Client: The target is a DUF6922 domain-containing protein from Planctomycetota, possibly just one domain of it. What does its site look like?

Consultant: It is mostly helical, with aromatic and aliphatic side chains bordered by acidic and polar ones.

Client: The target sequence is: MISDTVKDIISPCLWGAAVRLLDLEADKFLIIERLLEHGGDRQIEFVLSNYEYADIIRVVRESSYLSSKTVNYWCLFFNLKRENTRCFQKQYRHLSPPF

The starting design, a 73-residue minibinder, is: SNKELVEKVAELAEEIAEADDDDEKKELMKKLKKYLNEILKKKRSDPNVRQALIIIFRVFQSVGPDFLFANLQ

Predicted structure:
Amino acid sequence: MISDTVKDIISPCLWGAAVRLLDLEADKFLIIERLLEHGGDRQIEFVLSNYEYADIIRVVRESSYLSSKTVNYWCLFFNLKRENTRCFQKQYRHLSPPF
Amino acid sequence: SNKELVEKVAELAEEIAEADDDDEKKELMKKLKKYLNEILKKKRSDPNVRQALIIIFRVFQSVGPDFLFANLQ
Repeated sequence: MISDTVKDIISPCLWGAAVRLLDLEADKFLIIERLLEHGGDRQIEFVLSNYEYADIIRVVRESSYLSSKTVNYWCLFFNLKRENTRCFQKQYRHLSPPF
Repeated sequence: SNKELVEKVAELAEEIAEADDDDEKKELMKKLKKYLNEILKKKRSDPNVRQALIIIFRVFQSVGPDFLFANLQ
């Protein structure tokens, strides 16, 4: 069971009653994803302080939920190539050159 | 040391907060990004590494995404 302090940090970014059922490790992809997309400074500081860079980077690359603005920001922060993210690959799949 | 790194990052953050000239701020932010790249290679278990990382994040937030994308590509 997660602490009340952690619930208060996470809950603004996770609508619905599922927060008390979350496991910080098993649900890390969802937690990171939602806090990066919807979180303010407090939520993002929680993510940066509590998760490994590899886990955060995996979410940035693989999420189908993150907006392009969010992906652009974290690619700049972590030195990632936007073209290697699902967000930007999804945008290109229907815009391939006709040739 | 990582404590020295935190001190340098904190000093740079203050310089950025005080900069009124965009060209000066741009150069200071490029220097801050170099510190970020160094910090990303260090062990996160060190509290100084985590502190430096959070300081850098707060500076990024204070200058805003438009400034970041225009100047730190």

Consultant: The target's site includes hydrophobic Leu48, Tyr53, Tyr73, Leu76 and Phe77, acidic Asp41 and Glu45, and Asn79 in a loop. All structures and binding effects here are computed and would need experimental confirmation.

Client: Each candidate changes the binder and is compared with the incumbent, the best design so far. Binder Gln61 hydrogen-bonds to target Asp41 and Tyr73. Does glutamine 61 to lysine weaken the interaction?

Consultant: Yes, it is predicted to weaken it. Lysine loses both bonds and only grazes Tyr73. It forms no salt bridge with Asp41, so its charge probably goes uncompensated.

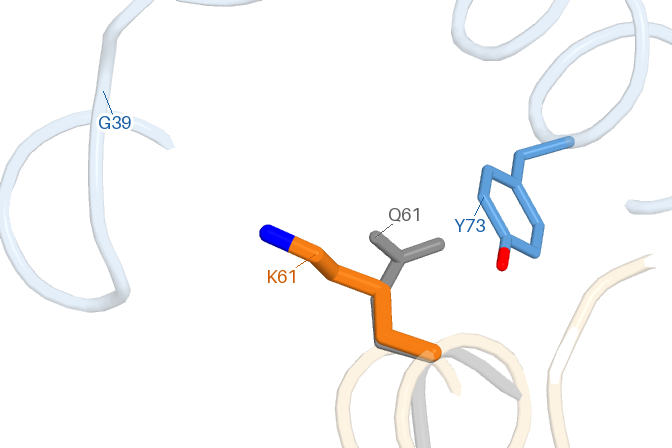
Glutamine 61 to lysine near target Gly39 and Tyr73, with the old side chain gray, the new one orange and target residues blue. Only one of the repeated predictions is pictured each time, with dashes for its possible hydrogen bonds; the text counts only contacts that most of the models share.

Client: Binder Lys33 lies against target Leu76, hydrogen-bonding to its backbone and to Asn79. In your opinion, does lysine 33 to glycine push affinity up or down?

Consultant: Far down, in the prediction. Glycine makes no lasting contact, and binder Asn37 also lets go of Asn79. Losing the side chain and destabilizing the second helix could both contribute.

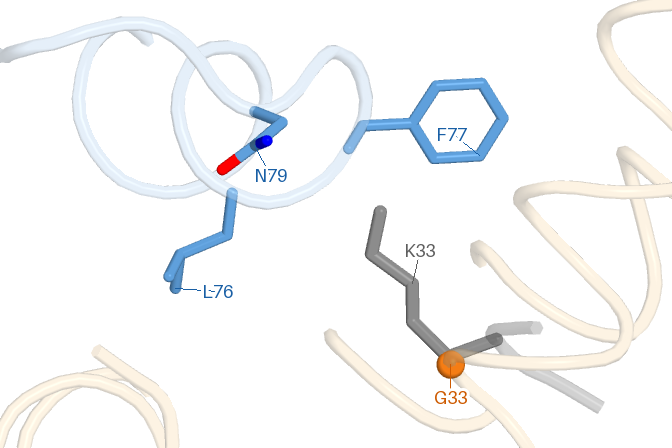
Lysine 33 to glycine, with target Leu76, Phe77 and Asn79.

Client: Binder Phe69 rests on target Asn72, Tyr73 and Leu76. Is binding preserved in the phenylalanine 69 to valine variant?

Consultant: No, predicted binding is reduced. Valine merely brushes target Arg82. A short, branched side chain may reach poorly here, and it is also less comfortable in a helix.

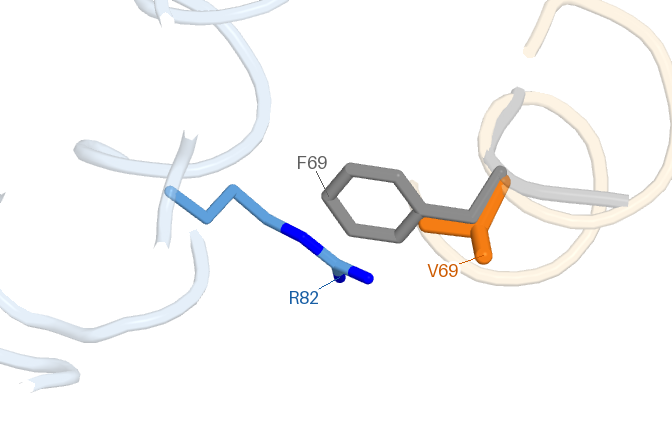
Phenylalanine 69 to valine, with target Arg82.

Client: Binder Leu53 touches target Leu48, Tyr53 and Phe77, while binder Ile54 touches Glu45 and Leu48. With leucine 53 to methionine and isoleucine 54 to valine, is binding tightened or loosened?

Consultant: Tightened, by the look of the model, so this becomes the incumbent. Methionine keeps the same partners, and valine sits against target Asp41 and Glu45. A flexible chain beside a smaller neighbor may fit the surface better, though neither change can be credited alone.

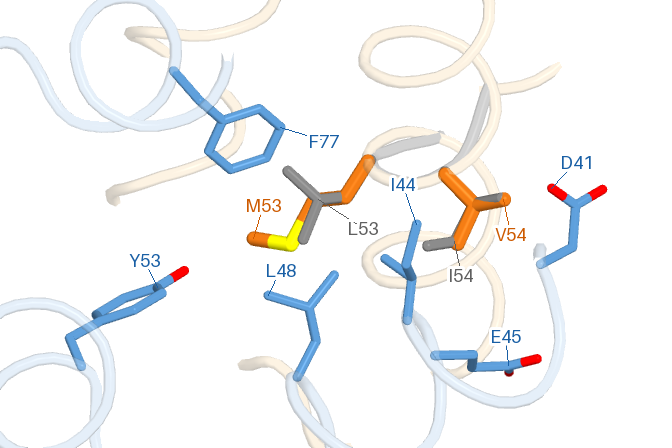
Leucine 53 to methionine and isoleucine 54 to valine, with target Asp41, Glu45, Leu48, Tyr53 and Phe77.

Client: Binder Phe57 now contacts target Ile44, Tyr73, Trp74 and Phe77. Say whether phenylalanine 57 to valine hurts or helps.

Consultant: Neither, as computed, and the incumbent stays. Valine retains only Trp74 and Phe77, which suggests that a small hydrophobic group is enough.

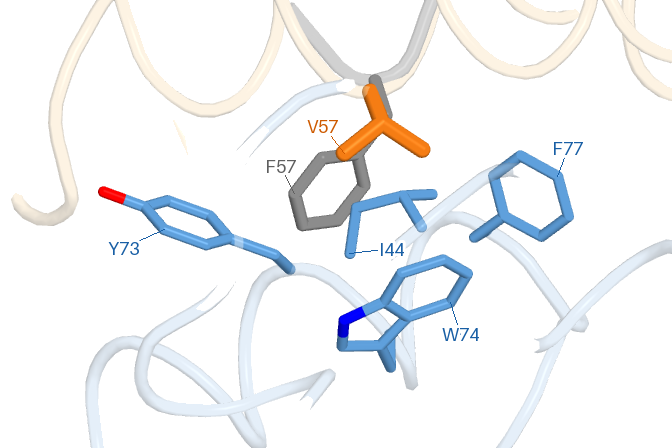
Phenylalanine 57 to valine, with target Ile44, Tyr73, Trp74 and Phe77.

Client: Binder Arg44, in a loop, hydrogen-bonds to the target backbone at Leu48 and Tyr51, pairs with Glu52 and leans on Tyr53. Binder Val54 touches Asp41 and Glu45. Do arginine 44 to proline and valine 54 to isoleucine weaken the interaction?

Consultant: Yes, the predicted loss is large. Proline keeps only Tyr53, and isoleucine only Glu45. Proline cannot donate hydrogen bonds and may distort the loop, but the reversal at 54 could share the blame.

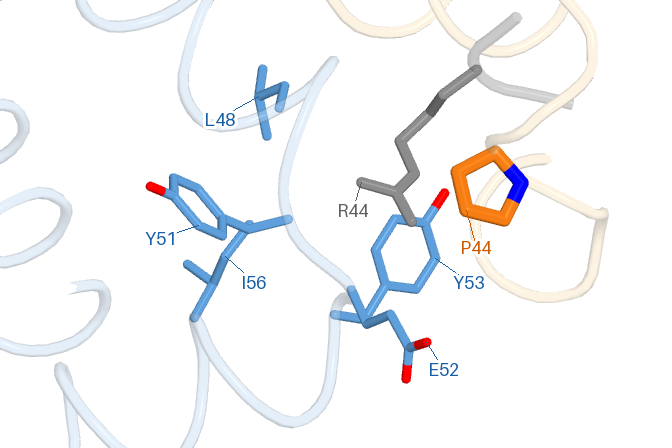
Arginine 44 to proline, with target Leu48, Tyr51, Glu52 and Tyr53.

Client: Binder Gln61 now rests on target Tyr73, and binder Leu72 on target Leu76. Would you expect glutamine 61 to leucine with leucine 72 to phenylalanine to move affinity up or down?

Consultant: Neither direction, the prediction suggests. Both replacements keep their partners. In this incumbent, position 61 apparently serves for packing, which leucine can also supply.

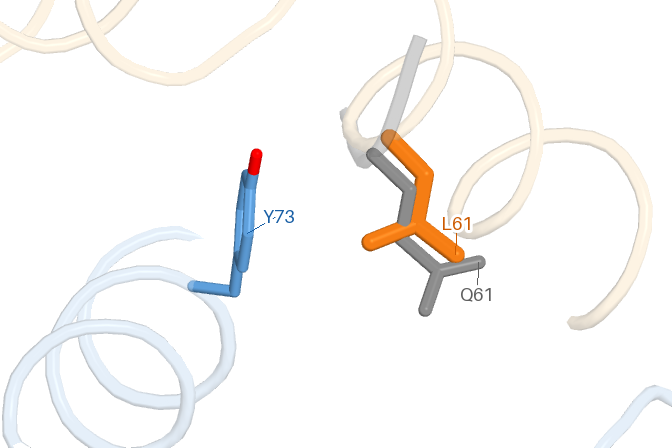
Glutamine 61 to leucine, with target Tyr73.

Client: Binder Leu36 meets target Phe77, and binder Gln73 just skims target Leu76. Is binding preserved with leucine 36 to phenylalanine and glutamine 73 to methionine?

Consultant: No, it is predicted to fall sharply. The new residues pack against Phe77 and Leu76 respectively, but binder Lys33 and Asn37 lose their bonds to target Asn79. The larger ring may displace the second helix, although the two changes cannot be separated.

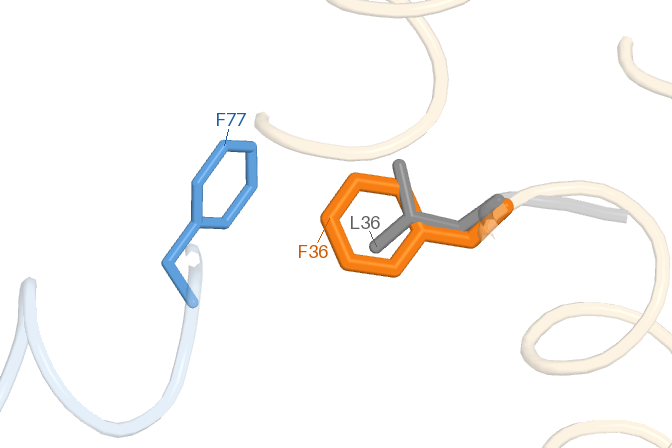
Leucine 36 to phenylalanine, with target Phe77.

Client: Binder Pro65 lies against target Tyr73. Does proline 65 to alanine tighten or loosen binding?

Consultant: Seemingly neither, in the model. Alanine touches target Asn72 instead, so proline's rigid ring appears dispensable.

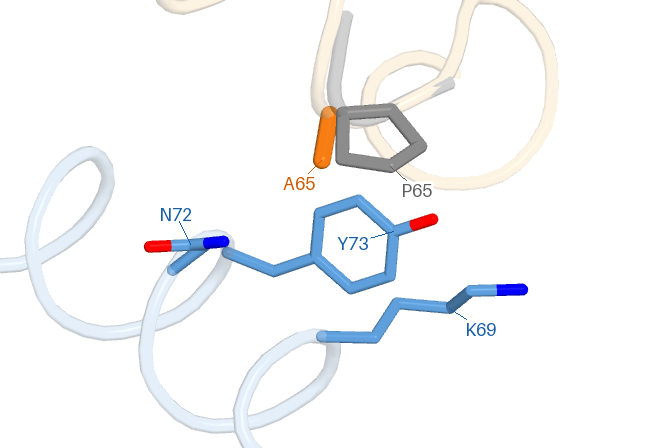
Proline 65 to alanine, with target Lys69, Asn72 and Tyr73.

Client: Binder Leu40 touches target Tyr53, Phe77 and Phe78, and binder Arg44 has its backbone bonds and Glu52 salt bridge. Do leucine 40 to methionine and arginine 44 to methionine hurt or help?

Consultant: Neither is predicted. Met40 keeps Phe78, while Met44 lies along target Ser49, Glu52 and Tyr53. Packing by a long chain may make up for arginine's polar bonds, at least in this pairing.

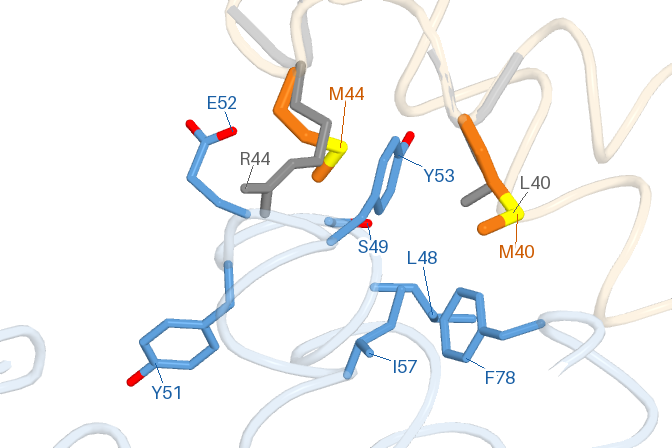
Leucine 40 and arginine 44, each to methionine, with target Ser49, Glu52, Tyr53 and Phe78.

Client: Binder Arg58 forms a salt bridge with target Asp41, and binder Phe69 now touches target Arg82. Do arginine 58 to lysine and phenylalanine 69 to aspartate weaken the interaction?

Consultant: No, the modelled interaction is essentially unaffected. Lysine keeps the bridge, while aspartate pairs with Arg82 and hydrogen-bonds to target Asn72. Those polar contacts plausibly stand in for the ring's packing.

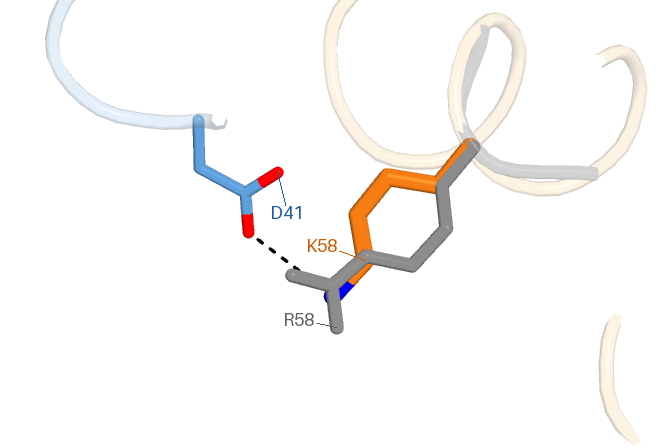
Arginine 58 to lysine, with target Asp41.

Client: Binder Arg50 pairs with target Glu45 and touches Ser49, while binder Phe60 covers target Leu76 and Phe77. I'd welcome your opinion on whether arginine 50 to tryptophan with phenylalanine 60 to tyrosine pushes affinity up or down.

Consultant: Down by a wide margin, as computed. Tryptophan gives up the salt bridge and contacts target Glu45, Leu48 and Ser49, while tyrosine keeps the old ring's partners. Bulk at 50 or a hydroxyl in the hydrophobic patch could be responsible.

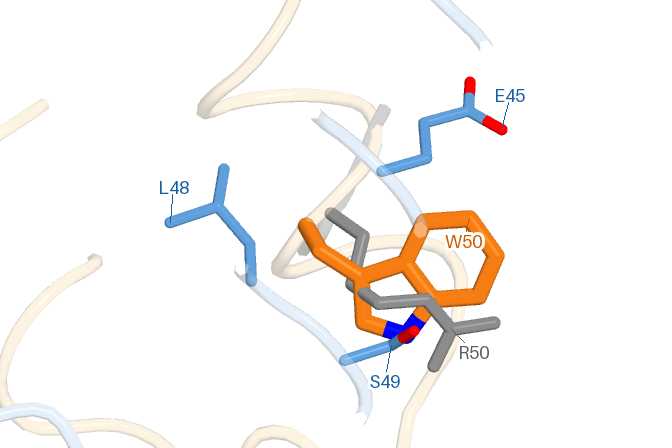
Arginine 50 to tryptophan, with target Glu45, Leu48 and Ser49.

Client: Take the same Arg50, paired with target Glu45. Is binding preserved with arginine 50 to valine alone?

Consultant: Preserved and improved, according to the prediction, making this the incumbent. Valine packs against target Glu45 and Leu48. A compact hydrophobic group seems to be worth more here than the salt bridge, so losing that bridge is unlikely to explain the previous candidate's drop.

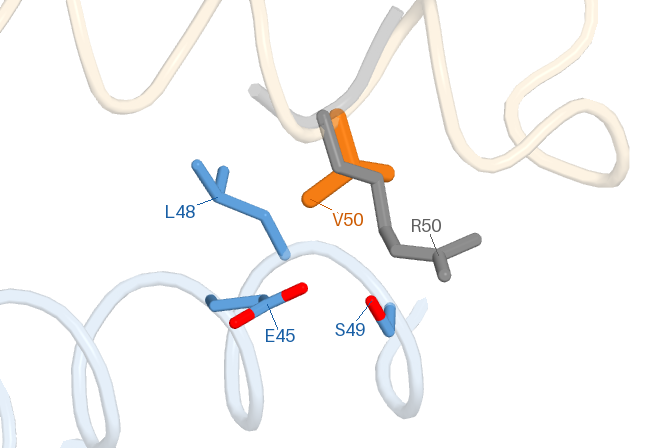
Arginine 50 to valine, with target Glu45, Leu48 and Ser49.

Client: Binder Phe69 currently touches target Asn72 and Arg82. With phenylalanine 69 to methionine, is binding tighter or looser?

Consultant: Neither, by the computed estimate. Methionine reaches both residues, so an aromatic ring seems unnecessary.

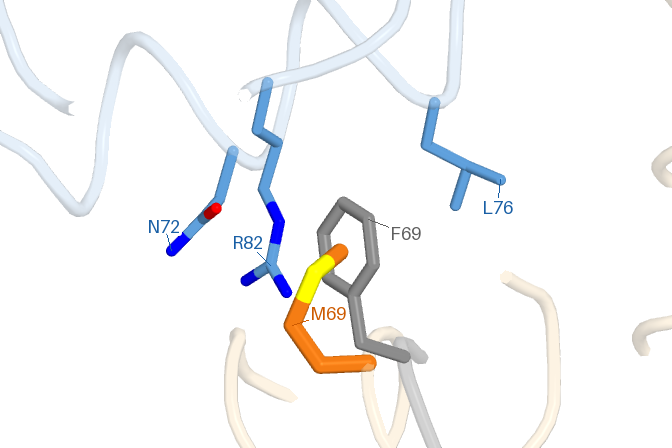
Phenylalanine 69 to methionine, with target Asn72, Leu76 and Arg82.

Client: Binder Val50 sits on target Glu45 and Leu48, and binder Phe60 on Leu76 and Phe77. Say whether valine 50 to methionine with phenylalanine 60 to tryptophan hurts or helps.

Consultant: It hurts predicted binding. Both keep their partners and methionine adds target Ser49, but binder Met53 loses target Tyr53. Extra bulk may push the third helix out of place, though either change could be the cause.

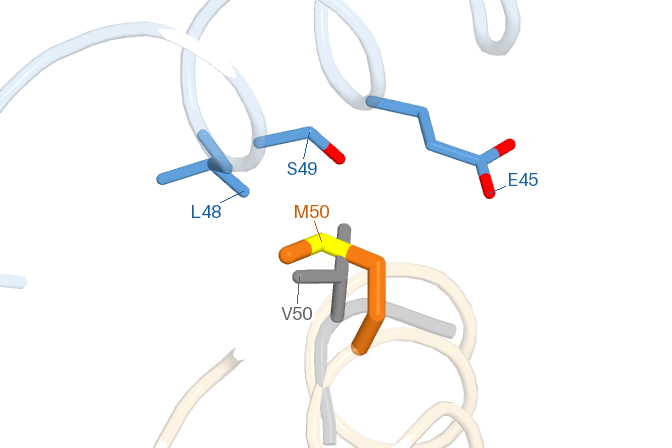
Valine 50 to methionine, with target Glu45, Leu48 and Ser49.

Client: Back to binder Phe69, against target Asn72 and Arg82. Does phenylalanine 69 to leucine weaken the interaction?

Consultant: No, it is expected to be essentially unaffected. Leucine holds both contacts. This position looks tolerant, and valine's earlier loss may reflect its shape or the different design it was placed in.

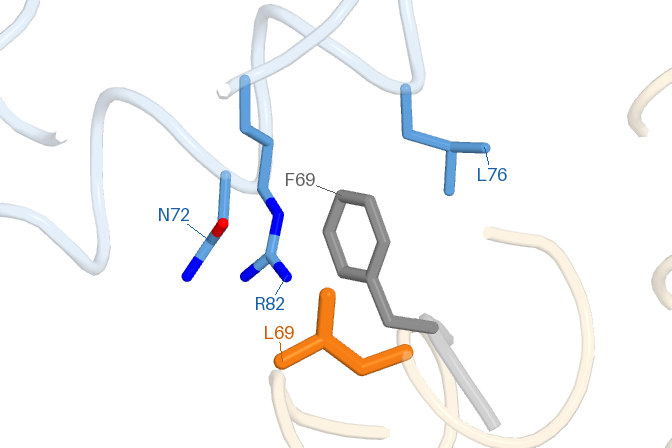
Phenylalanine 69 to leucine, with target Asn72, Leu76 and Arg82.

Client: Binder Asn37 hydrogen-bonds to target Asn79. Does asparagine 37 to histidine send affinity up or down?

Consultant: Neither direction, in the model. Histidine finds no stable contact, and binder Lys33 loses its hydrogen bonds too. These bonds therefore seem expendable, suggesting that glycine at 33 cost something more, perhaps helix stability.

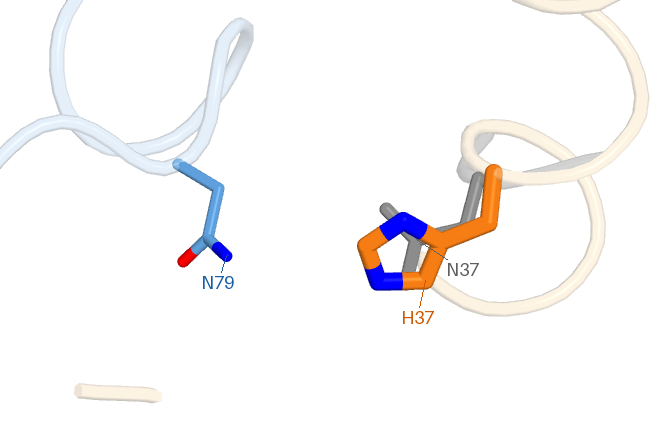
Asparagine 37 to histidine, with target Asn79.

Client: Binder Arg44 bonds to the target backbone at Leu48 and Tyr51 and leans on Tyr53. Binder Val54 touches target Asp41, Ile44 and Glu45. Is binding preserved with arginine 44 to aspartate and valine 54 to histidine?

Consultant: No, predicted binding is reduced. Aspartate touches target Glu52 and Tyr53, bonding to the latter's backbone. Histidine bonds to Asp41 and touches Glu45, while binder Arg58 loses its bridge to Asp41. Repulsion from Glu52 or crowding at 54 could outweigh the new bonds.

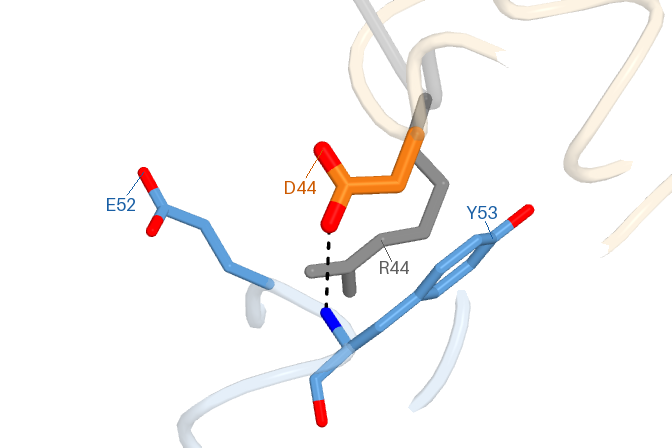
Arginine 44 to aspartate, with target Glu52 and Tyr53.

Client: Which design comes out best overall?

Consultant: The one carrying leucine 53 to methionine, isoleucine 54 to valine and arginine 50 to valine. It is predicted to bind far better than the start, with a confidently modelled interface.

Its sequence is: SNKELVEKVAELAEEIAEADDDDEKKELMKKLKKYLNEILKKKRSDPNVVQAMVIIFRVFQSVGPDFLFANLQ

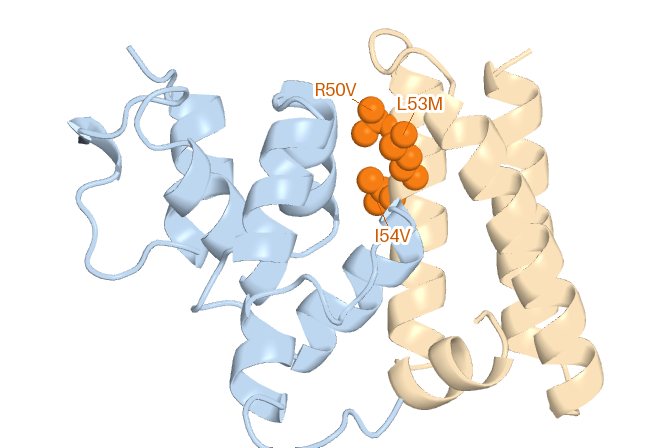
The final complex, with the target pale blue, the binder pale orange and the side chains that differ from the start as orange spheres.

Client: What does this target want from a binder?

Consultant: The predictions favor a closely fitting hydrophobic face on the binder's third helix: compact valines at 50 and 54 beside target Glu45, and methionine at 53 across target Leu48, Tyr53 and Phe77. Binder Leu36, Leu40, Phe57 and Phe60 complete the packing over the target's aromatic patch, though 57 can be smaller.

They also favor keeping binder Lys33 against target Leu76, a long side chain at binder 44, and a positive one at 58 facing target Asp41. Binder positions 37, 65 and 69 allow some variety.

Avoid glycine at 33, lysine at 61 and valine at 69, each predicted to weaken binding on its own. Be wary of proline or aspartate at 44 and of larger residues at 36, 50, 54 and 60, although that evidence comes from paired changes.